# An antibody Fv against an ArsR family transcriptional regulator

The target was an ArsR family transcriptional regulator from Pseudobdellovibrionaceae.

Target sequence: MLAELVGSKTTEKCLIYLAGQGEAYPLEISKTFGISNTQVIRTLNKLEQADILVGQEVGRLRMYSLNSRWILAKELKAMLDKVLMMMPLEEQEKYFMKRKRPRKKNKVI

Starting Fv, numbered sequentially along each chain: VH: EVQLVESGGGLVQPGGSLRLSCAASGFNSKAFYAHWVRQAPGKGLEWVASINLYSGDTYYADSVKGRFTISADTSKNTAYLQMNSLRAEDTAVYYCARSFRYSRDRALVYWGQGTLVTVSS VL: DIQMTQSPSSLSASVGDRVTITCRASQSISDKLAWYQQKPGKAPKLLIYSATTLRSGVPSRFSGSRSGTDFTLTISSLQPEDFATYYCQQGYSNTFTFGQGTKVEIK

Modelled complex:
């Protein structure tokens, strides 16, 4: 749906995942959509270079989120929210209900 | 596999307090609303409270406003229901549930097993 | 609040029967209606959402329909595992309401 507007399916999936989840490491997106981690990282870096995303170093990993200070942030969020609302339940389950690695025992985040 | 596990139910006197927990596994919690739905013995389902796990916005049934507080800790994948000033009519099995934040009809897709709260002298 | 009036409150049926349960909203709710099945001692299970859409994994003998503010759950050929209580739920407003339930019992 959105892929034609933003120029790639990988870009679409990164944006909808971040809008739905708030923040993510590249590997989460890679495993959710079956896209190579390298390709996901390249896409997230391009979006960060364009100021659309912000990244934060957390240990060895970089966590990405939508940049609320980007000049079109409100418009992008509204568009992504609409796209998410139009998804069938089965598609939302496919994207947002993939099994996540369990946290280590006794660890609280 | 998605699991929701409620805990914290039990016997409490009228006017007392109780805190319910709903631990979630197998999914990221910010894509959802968390809900509490209760069922008095032999009765139907009654919605109690909801929280948008992304924005933190909360909603309550009139029967519990001012007495119950829904909250969440998304880093722990856990939603809570703080119940104060409990009354006999609050006696029920309390279910936690989830709907997708972007569901147009807010269908309750995932449910826990329920935890019994009994309010009696 | 949006009232959901469900009928009948109970019914008796035999295996193989066609069963129809009706839910009426007190105002327009578009297609924002879900149907749940609940067996004794268990949590409800989502069957149908958006009034007519069958959830993945639910048997095709279940169907939902809408006419204005009237919504119908149909079981085309009742099976032994279908004896349960059924609830409708409106998700149009931020304050959910359920129908009072329909108990489907073995005749």
């Amino acid at each position: 749906m959105l892929a034609e507007l933003v120029g790639s399916k990988t870009t679409e999936k990164c944006l909808i995942y971040l809008a739905g989840q708030g923040e993510a490491y590249p590997l989460e997106i890679s495993k959710t959509f079956g896209i190579s981690n390298t390709q996901v990282i390249r896409t997230l870096n391009k979006l960060e270079q364009a100021d659309i995303l912000v990244g934060q170093e957390v240990g060895r990993l970089r966590m990405y989120s939508l940049n609320s200070r980007w000049i079109l942030a409100k418009e992008l969020k509204a568009m992504l929210d609409k796209v998410l609302m139009m998804m069938p339940l089965e598609e939302q389950e496919k994207y947002f209900m993939k099994r996540k690695r369990p946290r280590k025992k006794n660890k609280v985040i | 596999e998605v699991q929701l596990v409620e805990s914290g139910g039990g016997l409490v006197q009228p006017g007392g307090s109780l805190r319910l927990s709903c631990a979630a596994s197998g999914f990221n919690s910010k894509a959802f609303y968390a809900h509490w739905v209760r069922q008095a013995p032999g009765k139907g389902l009654e919605w109690v409270a909801s929280i948008n796990l992304y924005s933190g916005d909360t909603y309550y049934a009139d029967s519990v406003k001012g007495r119950f507080t829904i909250s969440a800790d998304t880093s722990k994948n856990t939603a809570y229901l703080q119940m104060n000033s409990l009354r006999a009519e609050d006696t029920a099995v309390y279910y936690c549930a989830r709907s997708f934040r972007y569901s147009r009809d807010r269908a309750l897709v995932y449910w826990g097993q329920g935890t019994l709260v009994t309010v009696s002298s | 609040d949006i009232q959901m009036t469900q009928s009948p409150s109970s019914l008796s049926a035999s295996v193989g029967d066609r069963v129809t349960i009706t839910c009426r909203a007190s105002q327009s709710i578009s297609d924002k209606l879900a149907w749940y099945q609940q067996k004794p001692g268990k949590a409800p299970k989502l069957l149908i959402y958006s009034a007519t859409t069958l959830r993945s994994g639910v048997p095709s003998r279940f169907s939902g329909s809408r006419s204005g503010t009237d919504f119908t759950l149909t079981i085309s050929s009742l099976q032994p595992e279908d004896f349960a209580t059924y609830y409708c739920q409106q998700g149009y407003s931020n304050t959910f309401t359920f129908g009072q339930g329909t108990k489907v019992e073995i005749k």

All structures and binding effects described here were computed, and none was measured.

## The light-chain framework and heavy-chain loops

The first candidate, L:Tyr49Glu, was predicted to render the binder less potent than the starting design, which remained the reference. (H: and L: mark the binder's heavy and light chains; unprefixed residues are the target's.) This framework tyrosine had packed against Leu89 and hydrogen-bonded to Glu90. The variant could not be placed reliably, but glutamate probably covered the leucine poorly and brought a negative charge near Glu90.

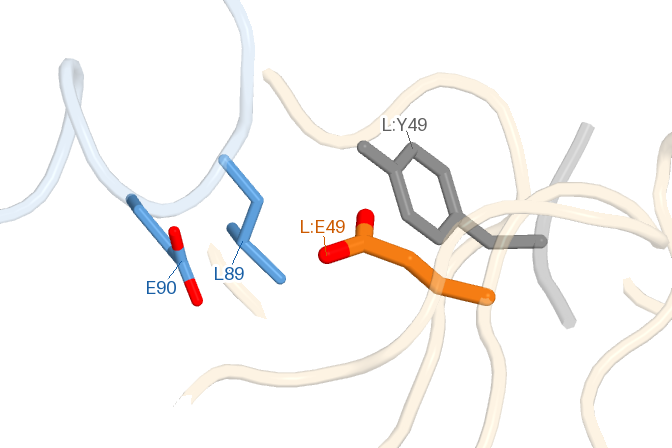
L:Tyr49Glu beside Leu89 and Glu90, with the old side chain in gray, the new one in orange and target residues in blue. These views use one predicted model apiece and draw its polar contacts as dashes; the text counts only contacts that most of the models share.

With H:Phe27Gly/L:Tyr49Asn, the complex was expected to be less stable. H:Phe27, in CDR-H1, had rested on Met97, so the pair removed aromatic rings from both Met97 and Leu89. No dependable binding geometry emerged, and either loss could have been responsible.

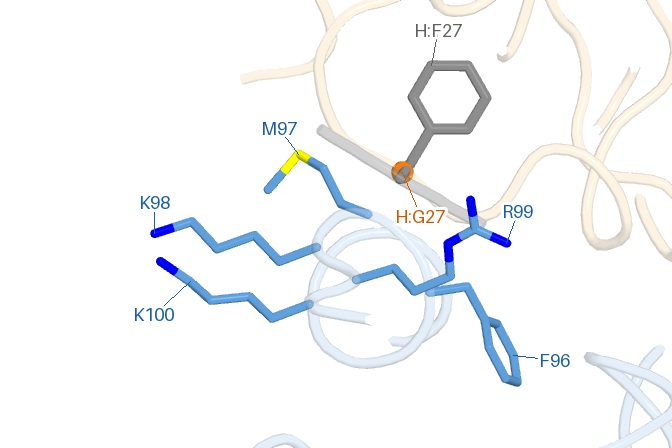
H:Phe27Gly near target residues Phe96 to Lys100.

In the H:Tyr54Phe/H:Tyr102Met/H:Arg104Gly variant, predicted recognition was poorer. H:Tyr54 in CDR-H2 had only grazed Gly22. In CDR-H3, H:Tyr102 had hydrogen-bonded to Asp81 and the Ala19 backbone while packing against Asp81, Leu84 and Met85, and H:Arg104 had also leaned on Met85. Reduced cover over these helical residues may have mattered, although the new contacts were unresolved.

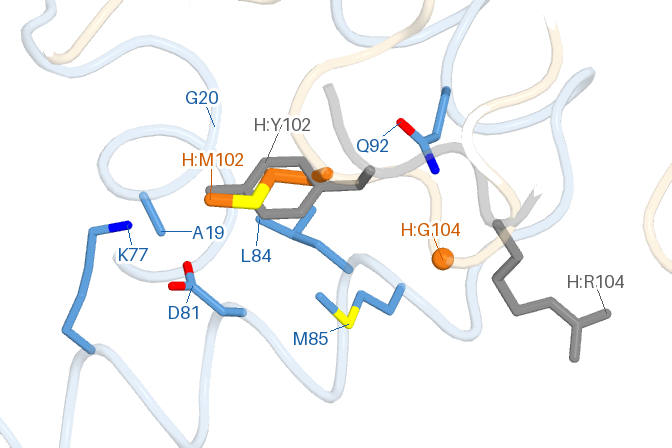
H:Tyr102Met and H:Arg104Gly with Ala19, Asp81, Leu84 and Met85.

## Around target Ala19 to Gln21 and Asp81 to Met85

Compared with the reference, H:Ser29Gly was predicted to bind tighter, and it became the new reference. The CDR-H1 serine had made no lasting contact, and glycine merely brushed Gln21. Nearby, however, H:Ala31 gained a backbone-to-backbone hydrogen bond with Gly20. Glycine allows backbone angles that other residues disfavor, which may have let the loop settle against the target.

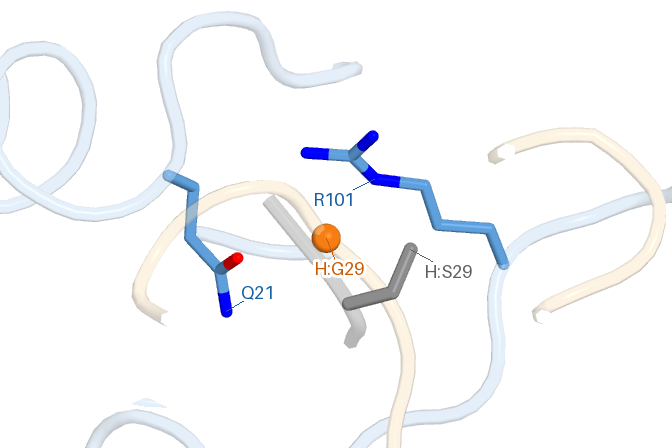
H:Ser29Gly near Gln21 and Arg101 of the target.

H:Arg101Lys lowered the binder's predicted potency. This CDR-H3 arginine had hydrogen-bonded to the backbones of Ala19 and Gly20. The variant's position was uncertain, but lysine's single amino group may have bridged those carbonyls less well than a broad guanidinium group, at least in this reference.

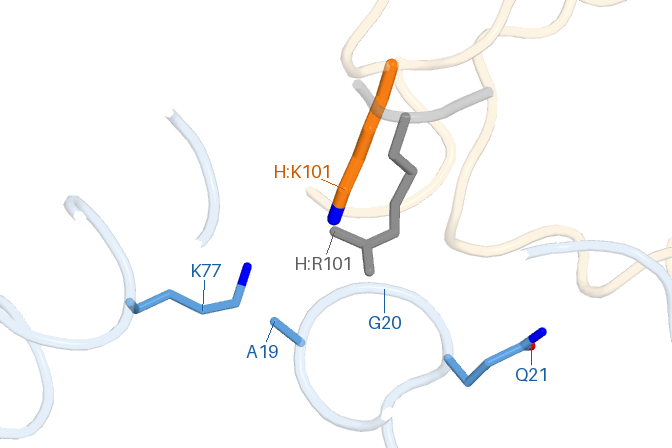
H:Arg101Lys beside Ala19, Gly20, Gln21 and Lys77.

Once the binder acquired H:Tyr102Val/H:Val109Ala/L:Lys32Glu, the modelled complex was less stable. H:Tyr102 had hydrogen-bonded to Ala19, Lys77 and Asp81, H:Val109 had packed against Leu89, and L:Lys32 had made no regular contact. Two contacting side chains shrank and a charge was reversed, and without a trustworthy model of the complex their effects could not be separated.

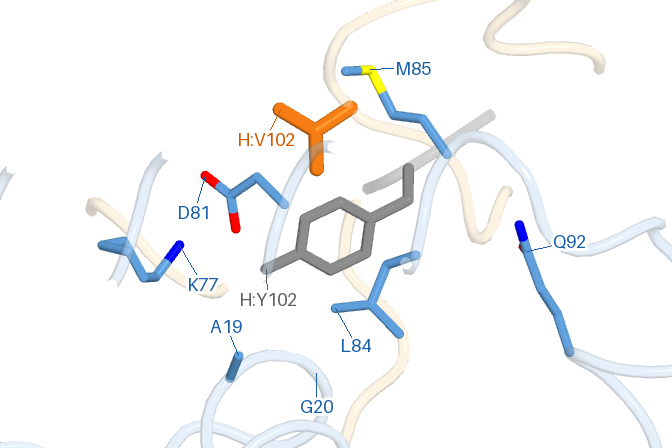
H:Tyr102Val among Ala19, Lys77, Asp81, Leu84 and Met85.

In the H:Tyr102Val/L:Thr95Leu variant, predicted recognition was better, and both replacements entered the reference. Valine gave up the tyrosine's hydrogen bonds but still packed against Asp81, Leu84 and Met85, and a backbone hydrogen bond to Gln92 appeared. Position L:95, in CDR-L3, stayed clear of the target. H:Ala31 traded its Gly20 bond for packing on Gln21, while H:Asn28 gained a backbone bond with Phe96. Neither replacement was isolated, but valine was evidently tolerated, which cast suspicion on its companions in the previous candidate.

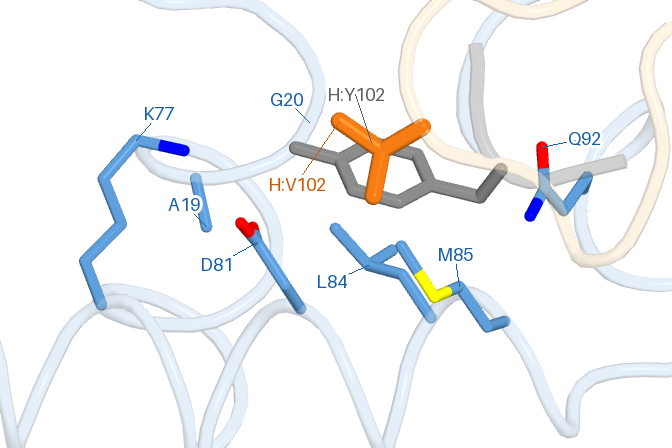
H:Tyr102Val with Asp81, Leu84, Met85 and Gln92.

## Positions set back from the target

Against that reference, H:Ala34Gln/H:Asp105Ser/L:Asn94Tyr was predicted to bind far tighter, and all three were carried forward. None of these positions held a contact before or after. Elsewhere, H:Asn28 gained hydrogen bonds to Thr32 and the Tyr95 backbone, and the H:Lys30 backbone bonded to Gln21, while L:Arg55 lost its Leu89 packing and Glu93 salt bridge. The effect was presumably indirect, perhaps through loop shape, and could not be assigned to one replacement.

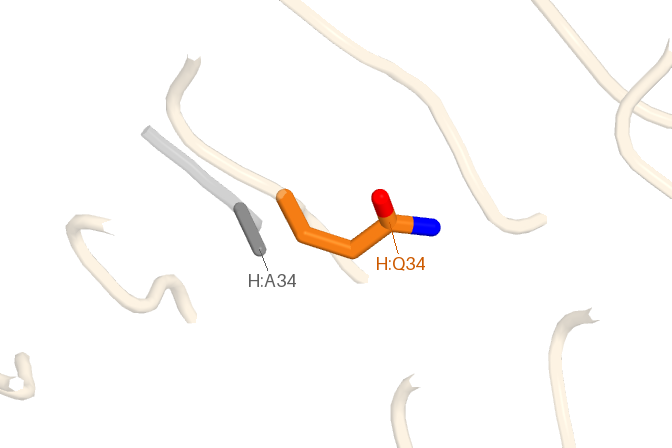
H:Ala34Gln, with no target residue close enough to draw.

H:Tyr33Thr/H:Ser55Asn/L:Phe96Leu left predicted potency about the same and was not adopted. These positions also lay out of contact in both forms. New interactions, including a salt bridge from H:Arg101 to Asp81 and H:Tyr54 packing on Lys77, may have offset lost CDR-H1 hydrogen bonds to Thr32, Tyr95 and Gln21.

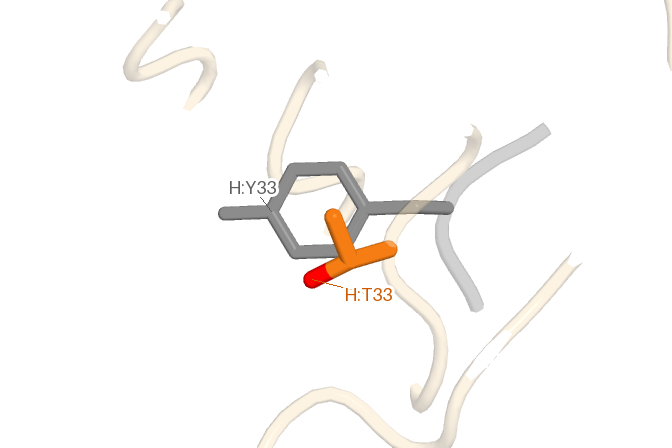
H:Tyr33Thr, with no target residue within drawing range.

## CDR-H3 and its neighbors

With H:Gly29Met/H:Arg101Gly/L:Arg55Gln, the complex was expected to be far less stable, and no reliable arrangement was found. Glycine at H:101 had no side chain to reach the Ala19 and Gly20 backbones, and methionine at H:29 may have restricted CDR-H1. L:Arg55, in CDR-L2, had only skimmed Glu90 and Glu93, making the heavy-chain replacements the likelier causes.

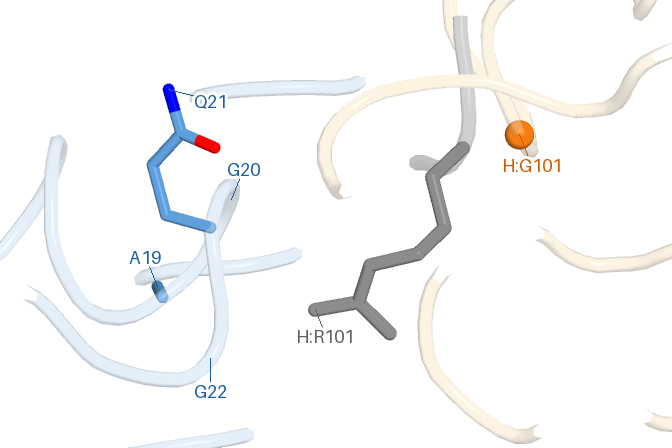
H:Arg101Gly beside target residues Ala19 to Gly22.

In the H:Phe100Glu variant, predicted recognition was far poorer. The phenylalanine had nestled among Leu89, Gln92, Glu93 and Phe96. Although the variant could not be positioned with confidence, the chemistry suggested a reason: a carboxylate replaced a large nonpolar ring in a partly hydrophobic site, next to the like charge of Glu93.

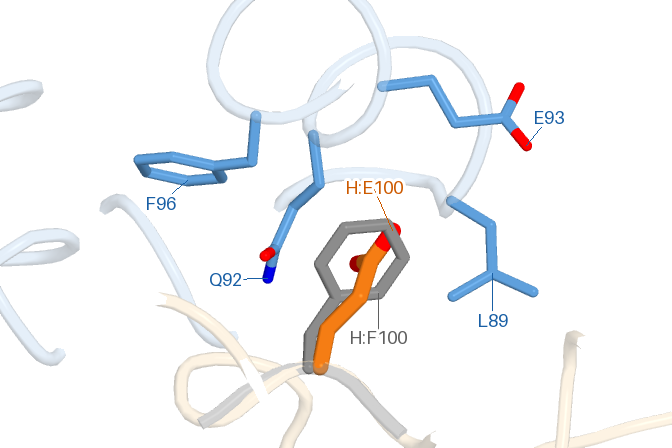
H:Phe100Glu among Leu89, Gln92, Glu93 and Phe96.

Relative to the reference, H:Phe100Leu/L:Arg55Leu was predicted to bind far more weakly. Leucine at H:100 kept Leu89 and Gln92 but no longer reached Glu93 or Phe96. Leucine at L:55 packed against Arg103, and CDR-H1 lost hydrogen bonds to Thr32, Tyr95 and Gln21. Hydrophobicity alone seemed insufficient at H:100, though the second replacement may have contributed.

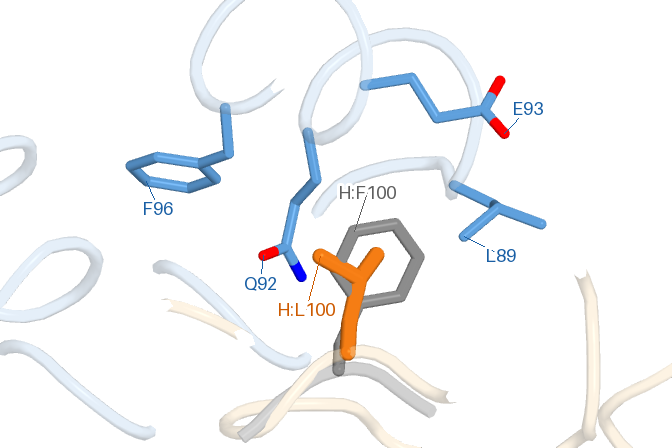
H:Phe100Leu with Leu89, Gln92, Glu93 and Phe96.

H:Asn52Asp/H:Val102Ala rendered the binder less potent in the prediction. Position H:52, in CDR-H2, made no stable contact either way. Alanine kept Leu84 and the backbone bond to Gln92 but lost Asp81 and Met85, suggesting that it was too small. The same CDR-H1 bonds disappeared, and a restored salt bridge from L:Arg55 to Glu93 apparently did not compensate.

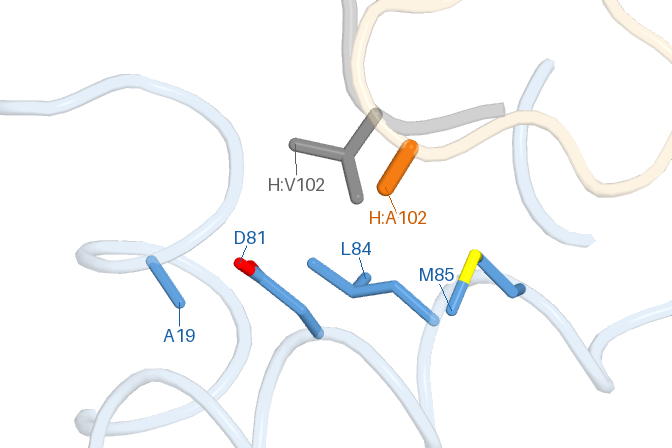
H:Val102Ala near Ala19, Asp81, Leu84 and Met85.

## The surfaces around target Gln21 and Phe96

When the binder acquired H:Tyr54Arg, the modelled complex was about as stable as before, and the reference stood. Arginine packed against Gln21 and Gly22 as tyrosine had, presumably using its long aliphatic stem. The salt bridge between H:Lys30 and Glu23 vanished at little apparent cost.

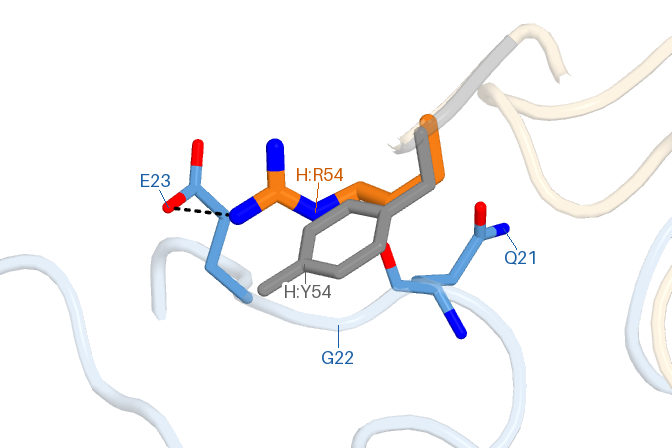
H:Tyr54Arg beside Gln21, Gly22 and Glu23.

When H:Arg101Lys was tried on this later reference, predicted recognition was essentially intact, and arginine was retained. Lysine kept the bond to the Gly20 backbone but not to Ala19, and H:Lys30 again lost Glu23. Since the same replacement had hurt earlier, its cost seemed to depend on context; the more extensive CDR-H1 contacts may now have cushioned it.

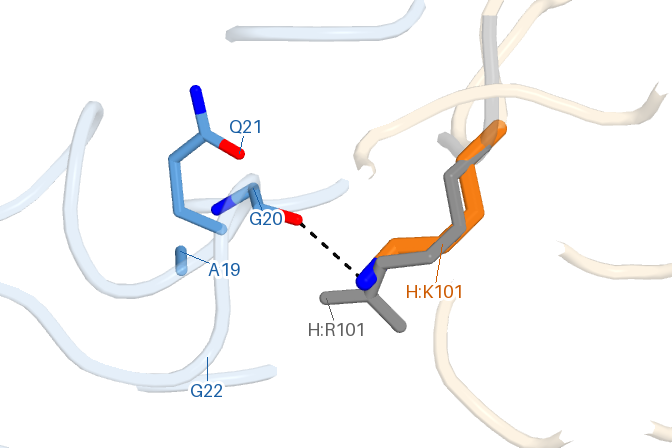
H:Arg101Lys next to Ala19, Gly20, Gln21 and Gly22.

Set against the reference, H:Phe100Ala/H:Tyr110Phe was predicted to bind far more weakly and yielded no credible placement. Alanine could hardly fill the ring's space between Leu89 and Phe96. H:Tyr110 had packed against Glu93 and Met97 and hydrogen-bonded to Glu93, a bond that phenylalanine's side chain cannot make. The other H:100 variants suggested that alanine might suffice to explain the drop, leaving the hydroxyl's value unknown.

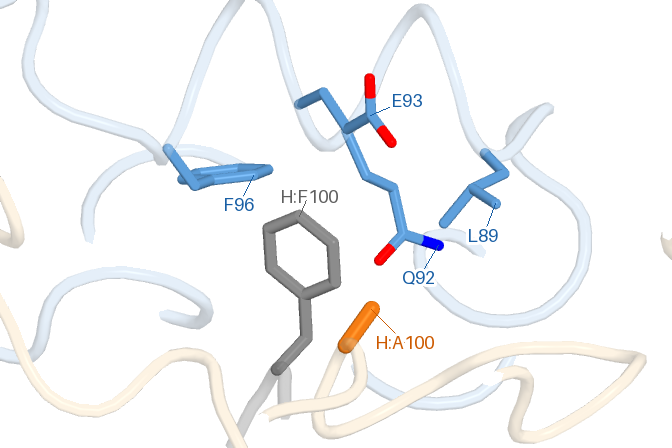
H:Phe100Ala among Leu89, Gln92, Glu93 and Phe96.

H:Phe100Arg rendered the binder far less potent in the prediction. Arginine packed against Leu89 and Gln92 and found a hydrogen bond to the Met87 backbone but, like leucine, missed Glu93 and Phe96. H:Asn28 also lost its bond to Tyr95, and H:Ala31 its contacts with Gln21. Length and positive charge apparently could not stand in for a flat aromatic face.

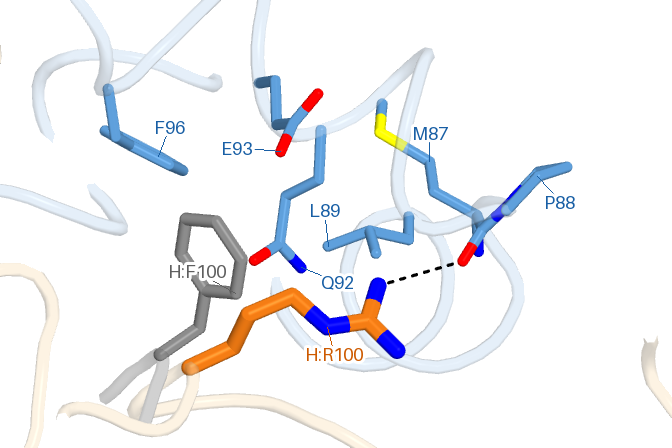
H:Phe100Arg with Met87, Leu89, Gln92, Glu93 and Phe96.

With H:Asn28Glu/L:Tyr49Met, the complex was expected to be about as stable as before, and the pair was not kept. H:Asn28 had hydrogen-bonded to Tyr17, Gln21, Thr32, Tyr95 and Phe96 and packed along Phe96 to Lys98; glutamate retained only the Lys98 packing. Methionine still covered Leu89, without tyrosine's bond to its backbone. H:Tyr54 gained a bond to Gly22 and H:Phe100 reached Met97, but the contacts did not readily explain why such extensive losses cost so little.

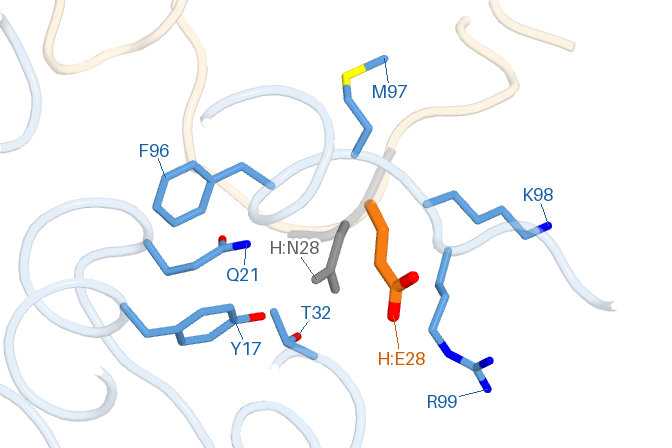
H:Asn28Glu near Tyr17, Gln21, Thr32, Phe96 and Lys98.

## The whole interface

The best design carried H:Ser29Gly/H:Ala34Gln/H:Tyr102Val/H:Asp105Ser/L:Asn94Tyr/L:Thr95Leu. It had a confidently modelled interface and was predicted to bind far better than the starting Fv.

Its sequence was: VH: EVQLVESGGGLVQPGGSLRLSCAASGFNGKAFYQHWVRQAPGKGLEWVASINLYSGDTYYADSVKGRFTISADTSKNTAYLQMNSLRAEDTAVYYCARSFRVSRSRALVYWGQGTLVTVSS VL: DIQMTQSPSSLSASVGDRVTITCRASQSISDKLAWYQQKPGKAPKLLIYSATTLRSGVPSRFSGSRSGTDFTLTISSLQPEDFATYYCQQGYSYLFTFGQGTKVEIK

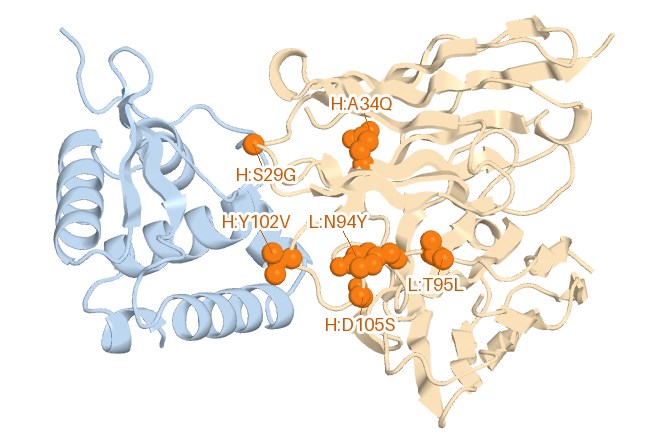
The final complex, with the target in pale blue, the binder in pale orange and side chains that differ from the start as orange spheres.

The predictions most clearly favored phenylalanine at H:100, against Leu89, Gln92, Glu93 and Phe96. Every candidate that put a smaller or charged residue there fared far worse. They also favored nonpolar cover for Leu89 from L:49, where tyrosine served and methionine was tolerated in one pair. At H:102, valine appeared large enough to span Asp81, Leu84 and Met85, and at H:101 arginine was the safer donor to the Ala19 and Gly20 backbones.

In CDR-H1, the predictions favored glycine at H:29, in a loop lying along Gly20, Gln21 and Phe96 to Lys98. H:Asn28 was richly connected but not shown to be essential, and H:54 accepted tyrosine or arginine. H:Phe27 and H:Tyr110 on Met97, H:Arg104 on Met85 and H:Val109 on Leu89 seemed prudent to keep, although each was replaced only in combination. Positions out of contact deserved attention too, since the largest gain came from a group of them.

The predictions argued against acidic side chains at H:100 or L:49, near Glu93 and Glu90, and against trading away hydrophobic packing for a new hydrogen bond or salt bridge.